# Mutating a minibinder against a secreted bacterial protein

The target is a secreted bacterial protein, or possibly one domain of it, and the binder is an 81-residue minibinder.

Target sequence: MKHTALIALTLGLLAPLAAHAAQDLPTLYQAFEEAGNSTLSMEELNQTVTFTAVALGVSSNMAGEPLIEAGDDQGNVLARLTSDDEQQAAKLGALEEGAVFTASCTLQFSSGTDYLSFGDCTIK

Starting design: MKLEEAIEEVMEAGEKLAEKYAEKGIPLTFVPEPPIYGEDGNIVYRYEFRHEDEVYAVAVIEVDEDGEVVAVFMRDNLKKN

A model of the two together, with the target as the first chain:
């Protein structure tokens, strides 16, 4: 059985079963780029997605609502995260810049942006 | 991307969102708002998704002075239930 650990590469079951479980944010962002910087055709749209990411600081949107920028370990901002739950918003805002974290969020519609938009985030 | 394409995307995204709300017994209607003209020449188009005068989502399309769409997004969950 342990020798079949090598099998991971021969059994196509691994690839299909990587079906959108918890992933890192850069992988989600690559799918976004491949879709033409639009979440419209992504199967994750309006679904809860669990991902790991690097916290890149607190910001605000045009309405003045606080948000967390998240990205990769190179400092590239790949997503903006929000939550309407005060406790979760406080947890998001308490993340230190550079911290690796896991969150579950709803992927929101956006098009033509260089970042993904997530709402209803909960920190894991 | 051009404004017409962005509107088509907003309508399609709105249909997907409407399916979510219809499962809750909340049919949404699409209400275009008058555009807002910014001092920098940008134009902001807003589209509300409503049920019985309550706004459940808003789509925003921002177009720069050259006619290029610079942002398209939707804010959902504006009325929790």
């Amino acid at each position: 059985m342990k020798h079949t650990a090598l099998i991971a590469l021969t059994l196509g079951l691994l690839a299909p079963l990587a079906a959108h479980a918890a992933q890192d944010l850069p992988t989600l962002y690559q799918a976004f780029e491949e879709a033409g910087n639009s979440t419209l055709s992504m199967e994750e749209l309006n679904q809860t997605v669990t991902f790991t990411a690097v916290a890149l600081g607190v910001s605000s949107n045009m309405a003045g609502e606080p948000l967390i920028e998240a990205g990769d370990d190179q400092g590239n901002v790949l997503a903006r995260l929000t939550s309407d739950d005060e406790q979760q918003a406080a947890k998001l805002g308490a993340l230190e810049e550079g911290a690796v974290f896991t969150a579950s969020c709803t992927l929101q519609f956006s098009s033509g942006t260089d970042y993904l938009s997530f709402g209803d985030c909960t920190i894991k | 991307m051009k404004l017409e394409e962005a509107i088509e995307e907003v309508m399609e995204a709105g249909e997907k969102l409407a399916e979510k709300y219809a499962e809750k017994g909340i049919p949404l209607t699409f209400v275009p708002e008058p555009p807002i003209y910014g001092e920098d020449g940008n134009i902001v188009y807003r589209y509300e998704f409503r049920h019985e005068d309550e706004v459940y989502a808003v789509a925003v399309i921002e177009v720069d002075e050259d006619g290029e769409v610079v942002a398209v997004f939707m804010r959902d969950n504006l009325k929790k239930n």

Every structure here is a model, and every effect on binding is a computed judgement of the interface rather than a measurement.

The starting design lays its fifth strand alongside a target loop, with backbone hydrogen bonds from binder Val72 to target Ser111 and from binder Met74 to target Phe109. On the binder's first helix, Ala13 rests against target Phe109, while Glu9, Glu12 and Lys16 gather around target Leu40. Farther along, binder Arg75 and Lys80 form salt bridges with target Glu65 and Asp84, respectively, and binder Asn77 hydrogen-bonds to target Asp120. Each step mutates the parent, meaning the best binder design so far.

Step 1. Compared with the parent, V72A is predicted to bind better. On the fifth strand, valine leans on target Phe109 and Ser111. Alanine gives up the packing against Ser111 but keeps the Phe109 contact and the backbone hydrogen bond. A smaller side chain may let the two backbones settle together more easily. V72A is carried forward.

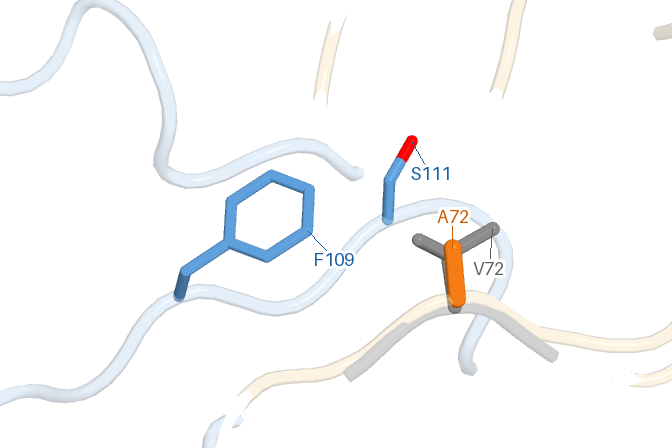
V72A beside target Phe109 and Ser111, with the old side chain in gray, the new one in orange and target residues in blue. The close-ups each come from a single predicted structure, whose polar contacts are dashed; a bond that most other predictions lack is treated as absent in the text.

Step 2. With F73S, interaction with the target is expected to be favoured. Both the old ring and the new serine sit against target Ser110, so this strand position keeps its partner. A small polar partner offers a phenyl ring little to bury itself against, which may explain the preference. F73S joins the parent.

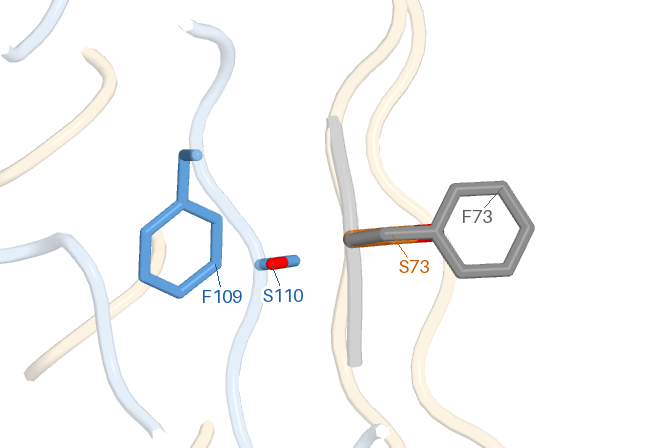
F73S with target Phe109 and Ser110.

Step 3. The S73A mutation leaves predicted affinity about where it was. Alanine still meets target Ser110, and binder Asp76 picks up a hydrogen bond to target Gln108. The hydroxyl appears dispensable, suggesting that the previous gain came from removing bulk. The parent keeps Ser73.

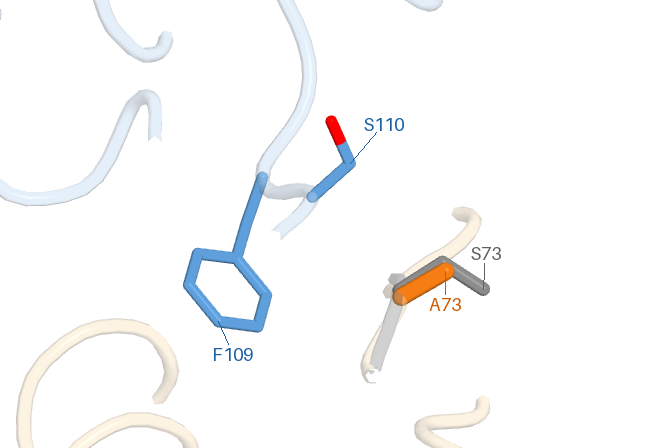
S73A with target Phe109 and Ser110.

Step 4. Variant D76S gives a gain in predicted affinity. Aspartate, on the fifth strand, only grazes target Gln108, and serine grazes both Gln108 and Asn46. Such faint contacts explain little, though a small neutral residue may be easier than a carboxylate to shield from water at the interface. D76S is kept.

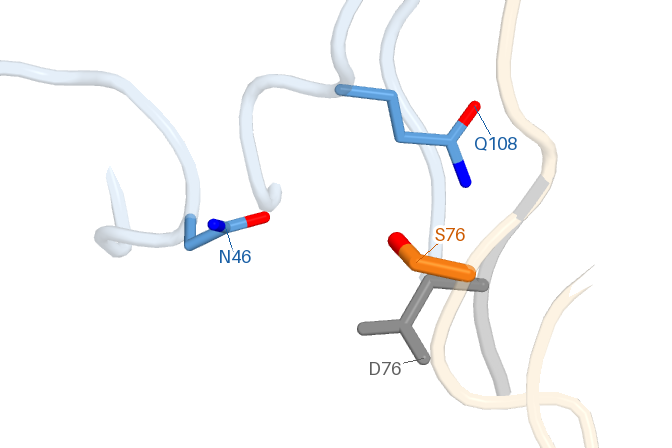
D76S near target Asn46 and Gln108.

Step 5. Checked computationally, E15K/A72I looks like a downgrade. Helix position 15 has no lasting target contact with either charge. Isoleucine at 72 restores the packing against target Ser111 that valine had, while binder Glu9 loses contact with target Phe109 and binder Ser73 with target Ser110. This fits step 1 in suggesting that branched side chains crowd position 72, although the charge reversal may contribute. Neither mutation is kept.

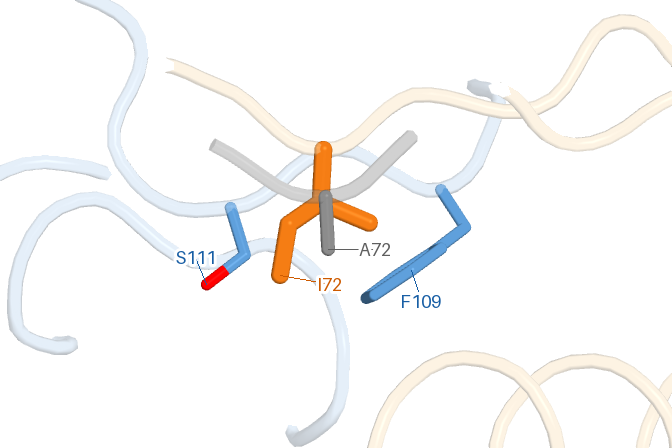
A72I with target Phe109 and Ser111.

Step 6. Against the parent, E5D/V70P is predicted to be the stronger binder. Helix position 5 makes no steady target contact before or after. In the loop leading into the fifth strand, Val70 brushes target Gly112, and proline brushes Ser111 as well. Binder Met1 now rests on target Ser111, binder Glu9 hydrogen-bonds to target Ser38, and binder Ser76 gains a backbone hydrogen bond to target Gln108, although binder Ser73 leaves target Ser110. Proline may stiffen the loop in a useful shape, but the two mutations are not tested apart. Both are carried forward.

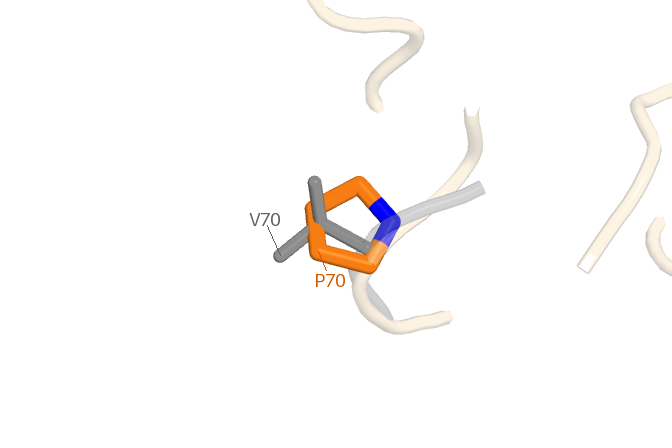
V70P, with no target residue near enough to be drawn.

Step 7. A71N is predicted to bind about as well as the parent. This loop alanine lightly touches target Ser111, Gly112 and Thr113, and asparagine sits more firmly against the last two. Binder Ser73 regains target Ser110, while binder Lys20 loses its contact with target Asn46. The changes may offset one another, and Ala71 stays.

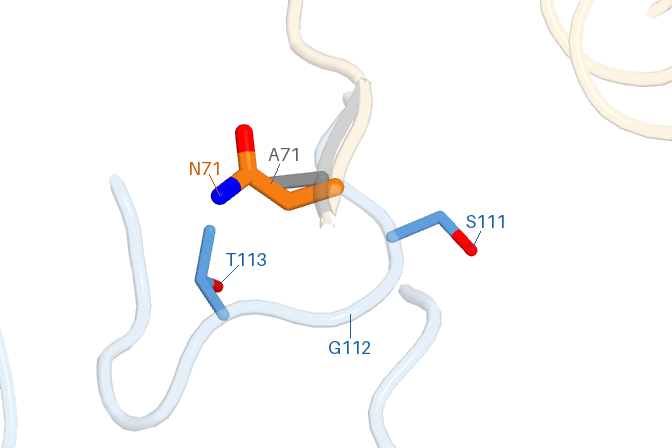
A71N beside target Ser111, Gly112 and Thr113.

Step 8. With A71S, interaction with the target is expected to be essentially unaffected. Serine makes closer contact with target Gly112 than alanine does, but a glycine offers little surface to bury. Position 71 seems tolerant of modest side chains, polar or not. The parent is unchanged.

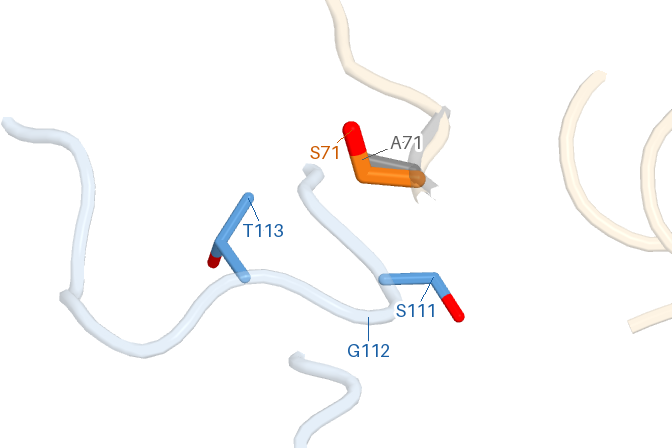
A71S beside target Ser111, Gly112 and Thr113.

Step 9. The E4S/A71S pair preserves predicted affinity. Helix position 4 has no stable target contact as glutamate or serine. Binder Ser71 again lies against target Gly112, and binder Ser73 returns to target Ser110, with no evident benefit. Neither mutation is adopted.

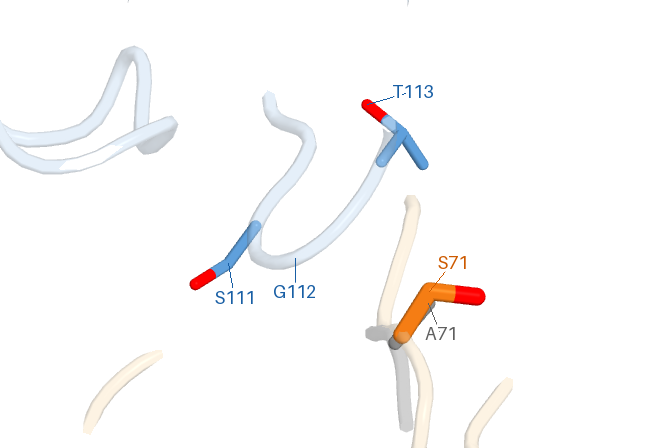
A71S, from the E4S/A71S pair, with target Ser111, Gly112 and Thr113.

Step 10. Variant A13M brings a large loss of predicted affinity. In the parent, this helix alanine presses its methyl group against target Phe109. With methionine, the binder cannot be placed on the target reliably, so there are no new contacts to interpret. The likely cause is that the longer side chain has no room between the helix and the ring. Ala13 stays.

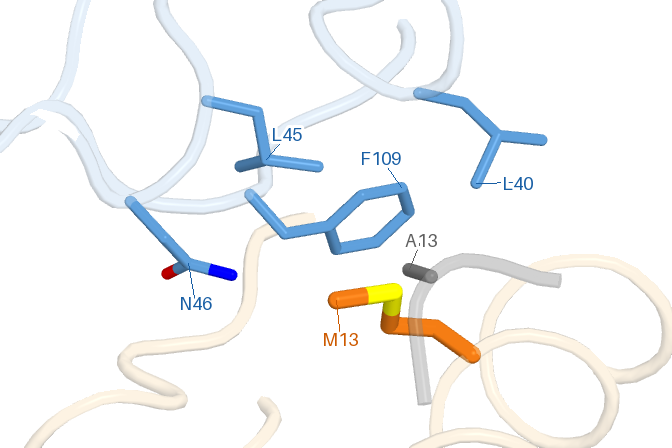
A13M with target Leu40, Leu45, Asn46 and Phe109.

Step 11. In the model, N77Q looks like a change for the worse. Asn77, in the loop after the fifth strand, hydrogen-bonds to target Asp120, whereas glutamine finds no steady partner. Both carry an amide, so the extra methylene probably puts it out of position. The parent keeps Asn77.

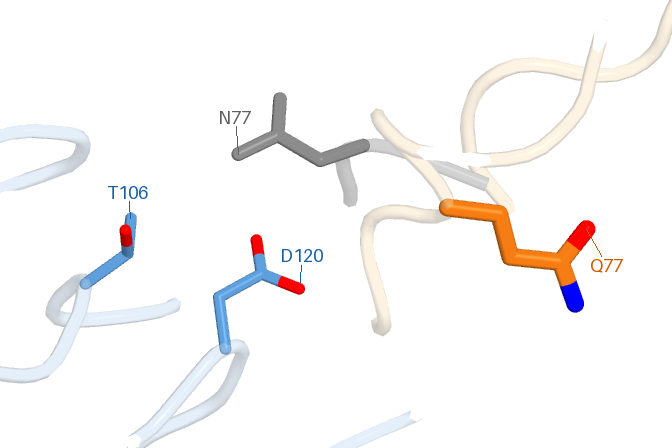
N77Q near target Thr106 and Asp120.

Step 12. Relative to the parent, K20Y is expected to be the weaker binder. Lys20 reaches from the first helix to lie against target Asn46, and tyrosine loses that contact without making another. A flexible chain may follow this polar surface better than a rigid ring can. The mutation is dropped.

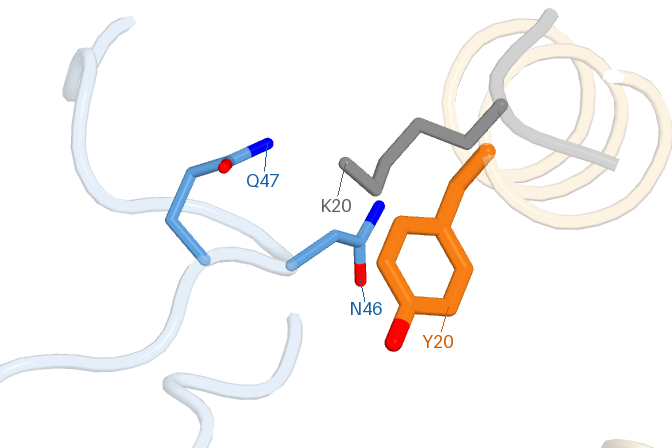
K20Y near target Asn46 and Gln47.

Step 13. E9D/L17I is predicted to bind far worse than the parent. Both positions are on the first helix. Glu9 hydrogen-bonds to target Ser38 and Ser111 and lies against Leu40 and Phe109, but the shorter aspartate retains only Leu40. Position 17 just grazes target Asn46 either way. Binder Lys16, Lys20 and Ser76 also lose their respective contacts with target Leu40, Asn46 and Gln108. The helix may have shifted, though this step cannot say which mutation is responsible. Both are discarded.

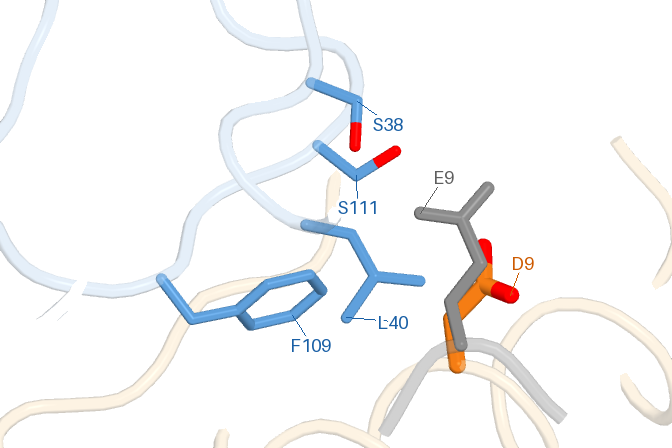
E9D with target Ser38, Leu40, Phe109 and Ser111.

Step 14. With S76R, interaction with the target is predicted to be disfavoured. Arginine keeps the strand's backbone hydrogen bond to target Gln108 and adds both packing and a hydrogen bond with target Asn46. In the following loop, binder Leu78 meets target Asp120 and binder Lys79 meets target Asp84, but binder Asn77 loses its hydrogen bond to Asp120. The added contacts may not repay the cost of fitting in a long, charged side chain. Ser76, now preferred over both an acid and a base, stays.

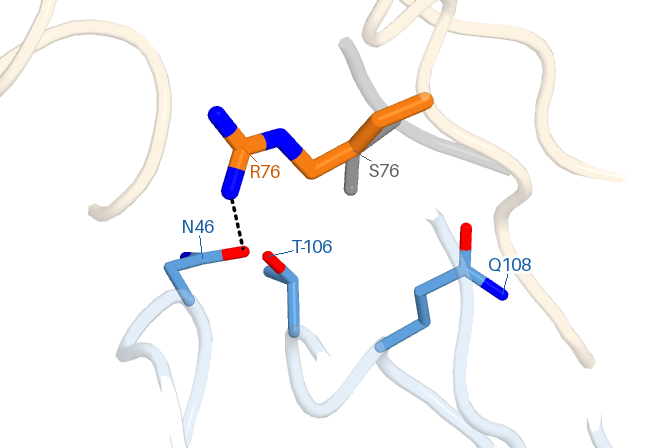
S76R with target Asn46, Thr106 and Gln108.

Step 15. The K16I/L17S/K20A/R75L mutations severely reduce predicted affinity. On the helix, Ile16 cannot make lysine's hydrogen bond to the backbone of target Leu40, and it only skims Leu40, Leu45 and Asn46. Binder Ser17 grazes target Asn46 as leucine does, while Ala20 no longer reaches it. On the strand, Leu75 trades salt bridges with target Glu65 and Asp84 for a faint touch on Gln108. Losing these polar contacts plausibly accounts for the drop, but no single mutation can be blamed. None is kept.

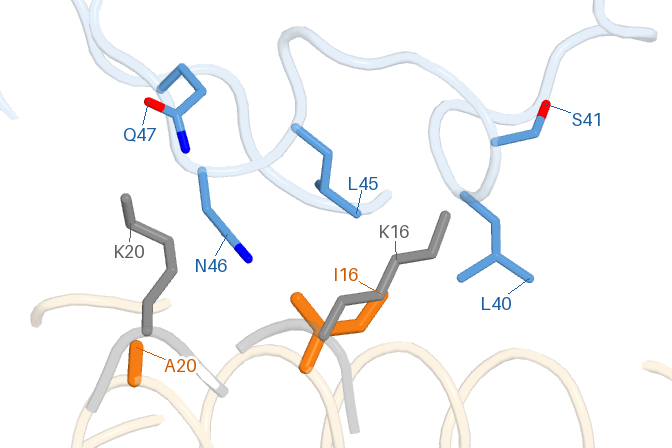
K16I and K20A with target Leu40, Ser41, Leu45, Asn46 and Gln47.

Step 16. Variant V44Y/Y56R/V60I/E68N yields a gain in predicted affinity. Only Tyr44, on the third strand, reaches the target, making a light contact with Met62 that valine lacks. Positions 56 and 60 on the fourth strand and 68 in a loop have no steady target contact in either form. Binder Lys79 takes over target Asp120 from Asn77, using packing and a backbone hydrogen bond, and binder Ser73 regains target Ser110. The benefit may be indirect and cannot be assigned to one mutation. All four are carried forward.

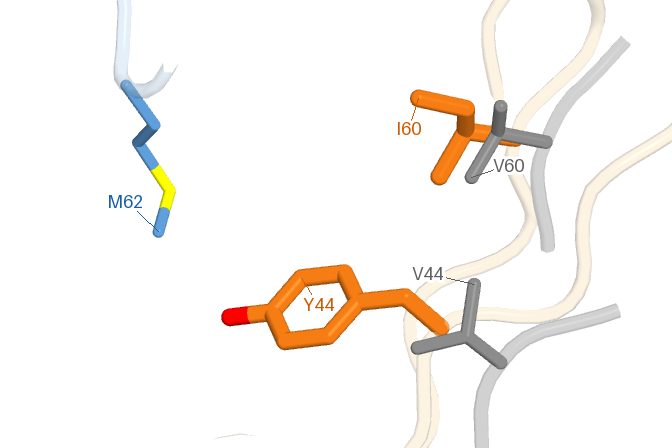
V44Y and V60I with target Met62.

Step 17. By computation, N77V looks like a downgrade. In this parent, Asn77 only brushes target Asp84 and Asp120, and valine brushes just Asp84. Binder Leu78 gains contact with Asp84, but binder Lys79 lets go of Asp120 and binder Ser76 loses its backbone hydrogen bond to target Gln108. Since glutamine also fares worse here, asparagine may help shape the loop even without a hydrogen bond of its own to the target. Asn77 stays.

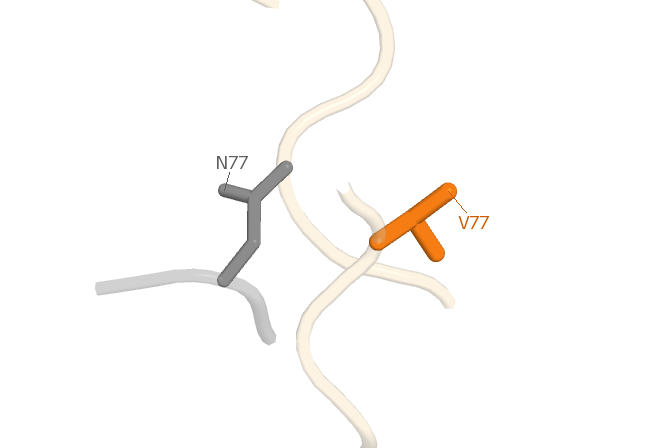
N77V, with the old binder laid onto the new pose and no target residue near enough to be drawn.

Step 18. Set against the parent, E9D is predicted to be about as good a binder. Aspartate again keeps target Leu40 while losing Ser38, Ser111 and Phe109, and binder Met1 comes off target Ser111. Those contacts thus appear dispensable here. That points to L17I, or its combination with E9D, as the trouble in step 13, although the parent has changed since then. Glu9 is retained.

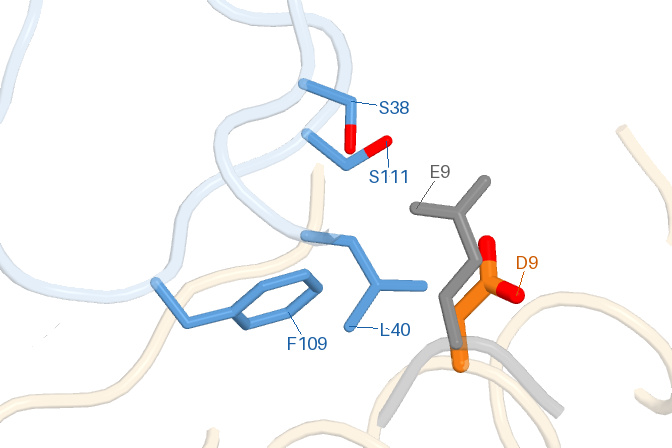
E9D beside target Ser38, Leu40, Phe109 and Ser111.

The best design overall is the one from step 16, which carries E5D/V44Y/Y56R/V60I/E68N/V70P/V72A/F73S/D76S. Its interface is modelled with confidence, and it is predicted to bind far better than the starting design.

Final design: MKLEDAIEEVMEAGEKLAEKYAEKGIPLTFVPEPPIYGEDGNIYYRYEFRHEDEVRAVAIIEVDEDGNVPAASMRSNLKKN

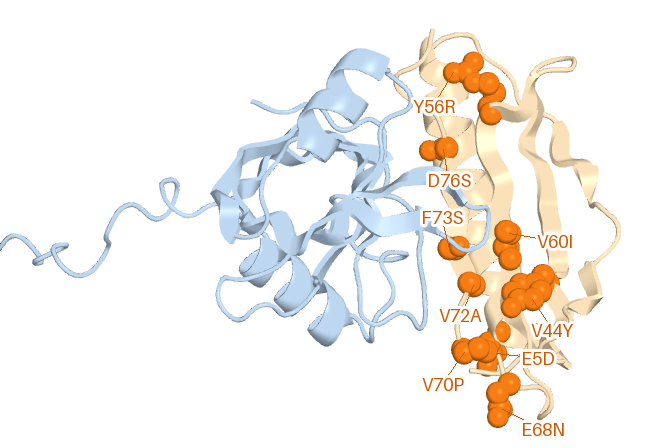
The final complex, with the target in pale blue, the binder in pale orange and side chains that differ from the start as orange spheres.

For this target, the predictions favour a binder strand that runs closely along target Gln108 to Ser111, held by backbone hydrogen bonds from binder positions 72, 74 and 76. Small side chains suit much of that strand: alanine at 72, serine or alanine at 73, and serine at 76. Binder Met74, Ala72 and Ala13 supply nonpolar contacts around target Phe109.

Around this core, the predictions favour keeping long, basic side chains, with binder Lys16 at the backbone of target Leu40, Lys20 at target Asn46 and Arg75 at target Glu65, though only Lys20 is tested alone. They also favour asparagine at 77, in the loop facing target Asp120. Binder position 71 accepts alanine, serine or asparagine, and position 9 accepts either acid in the final design. The changes to avoid are added bulk at 13, 72 or 73, a charge at 76, an aromatic ring at 20, glutamine or valine at 77, and stripping the basic residues together.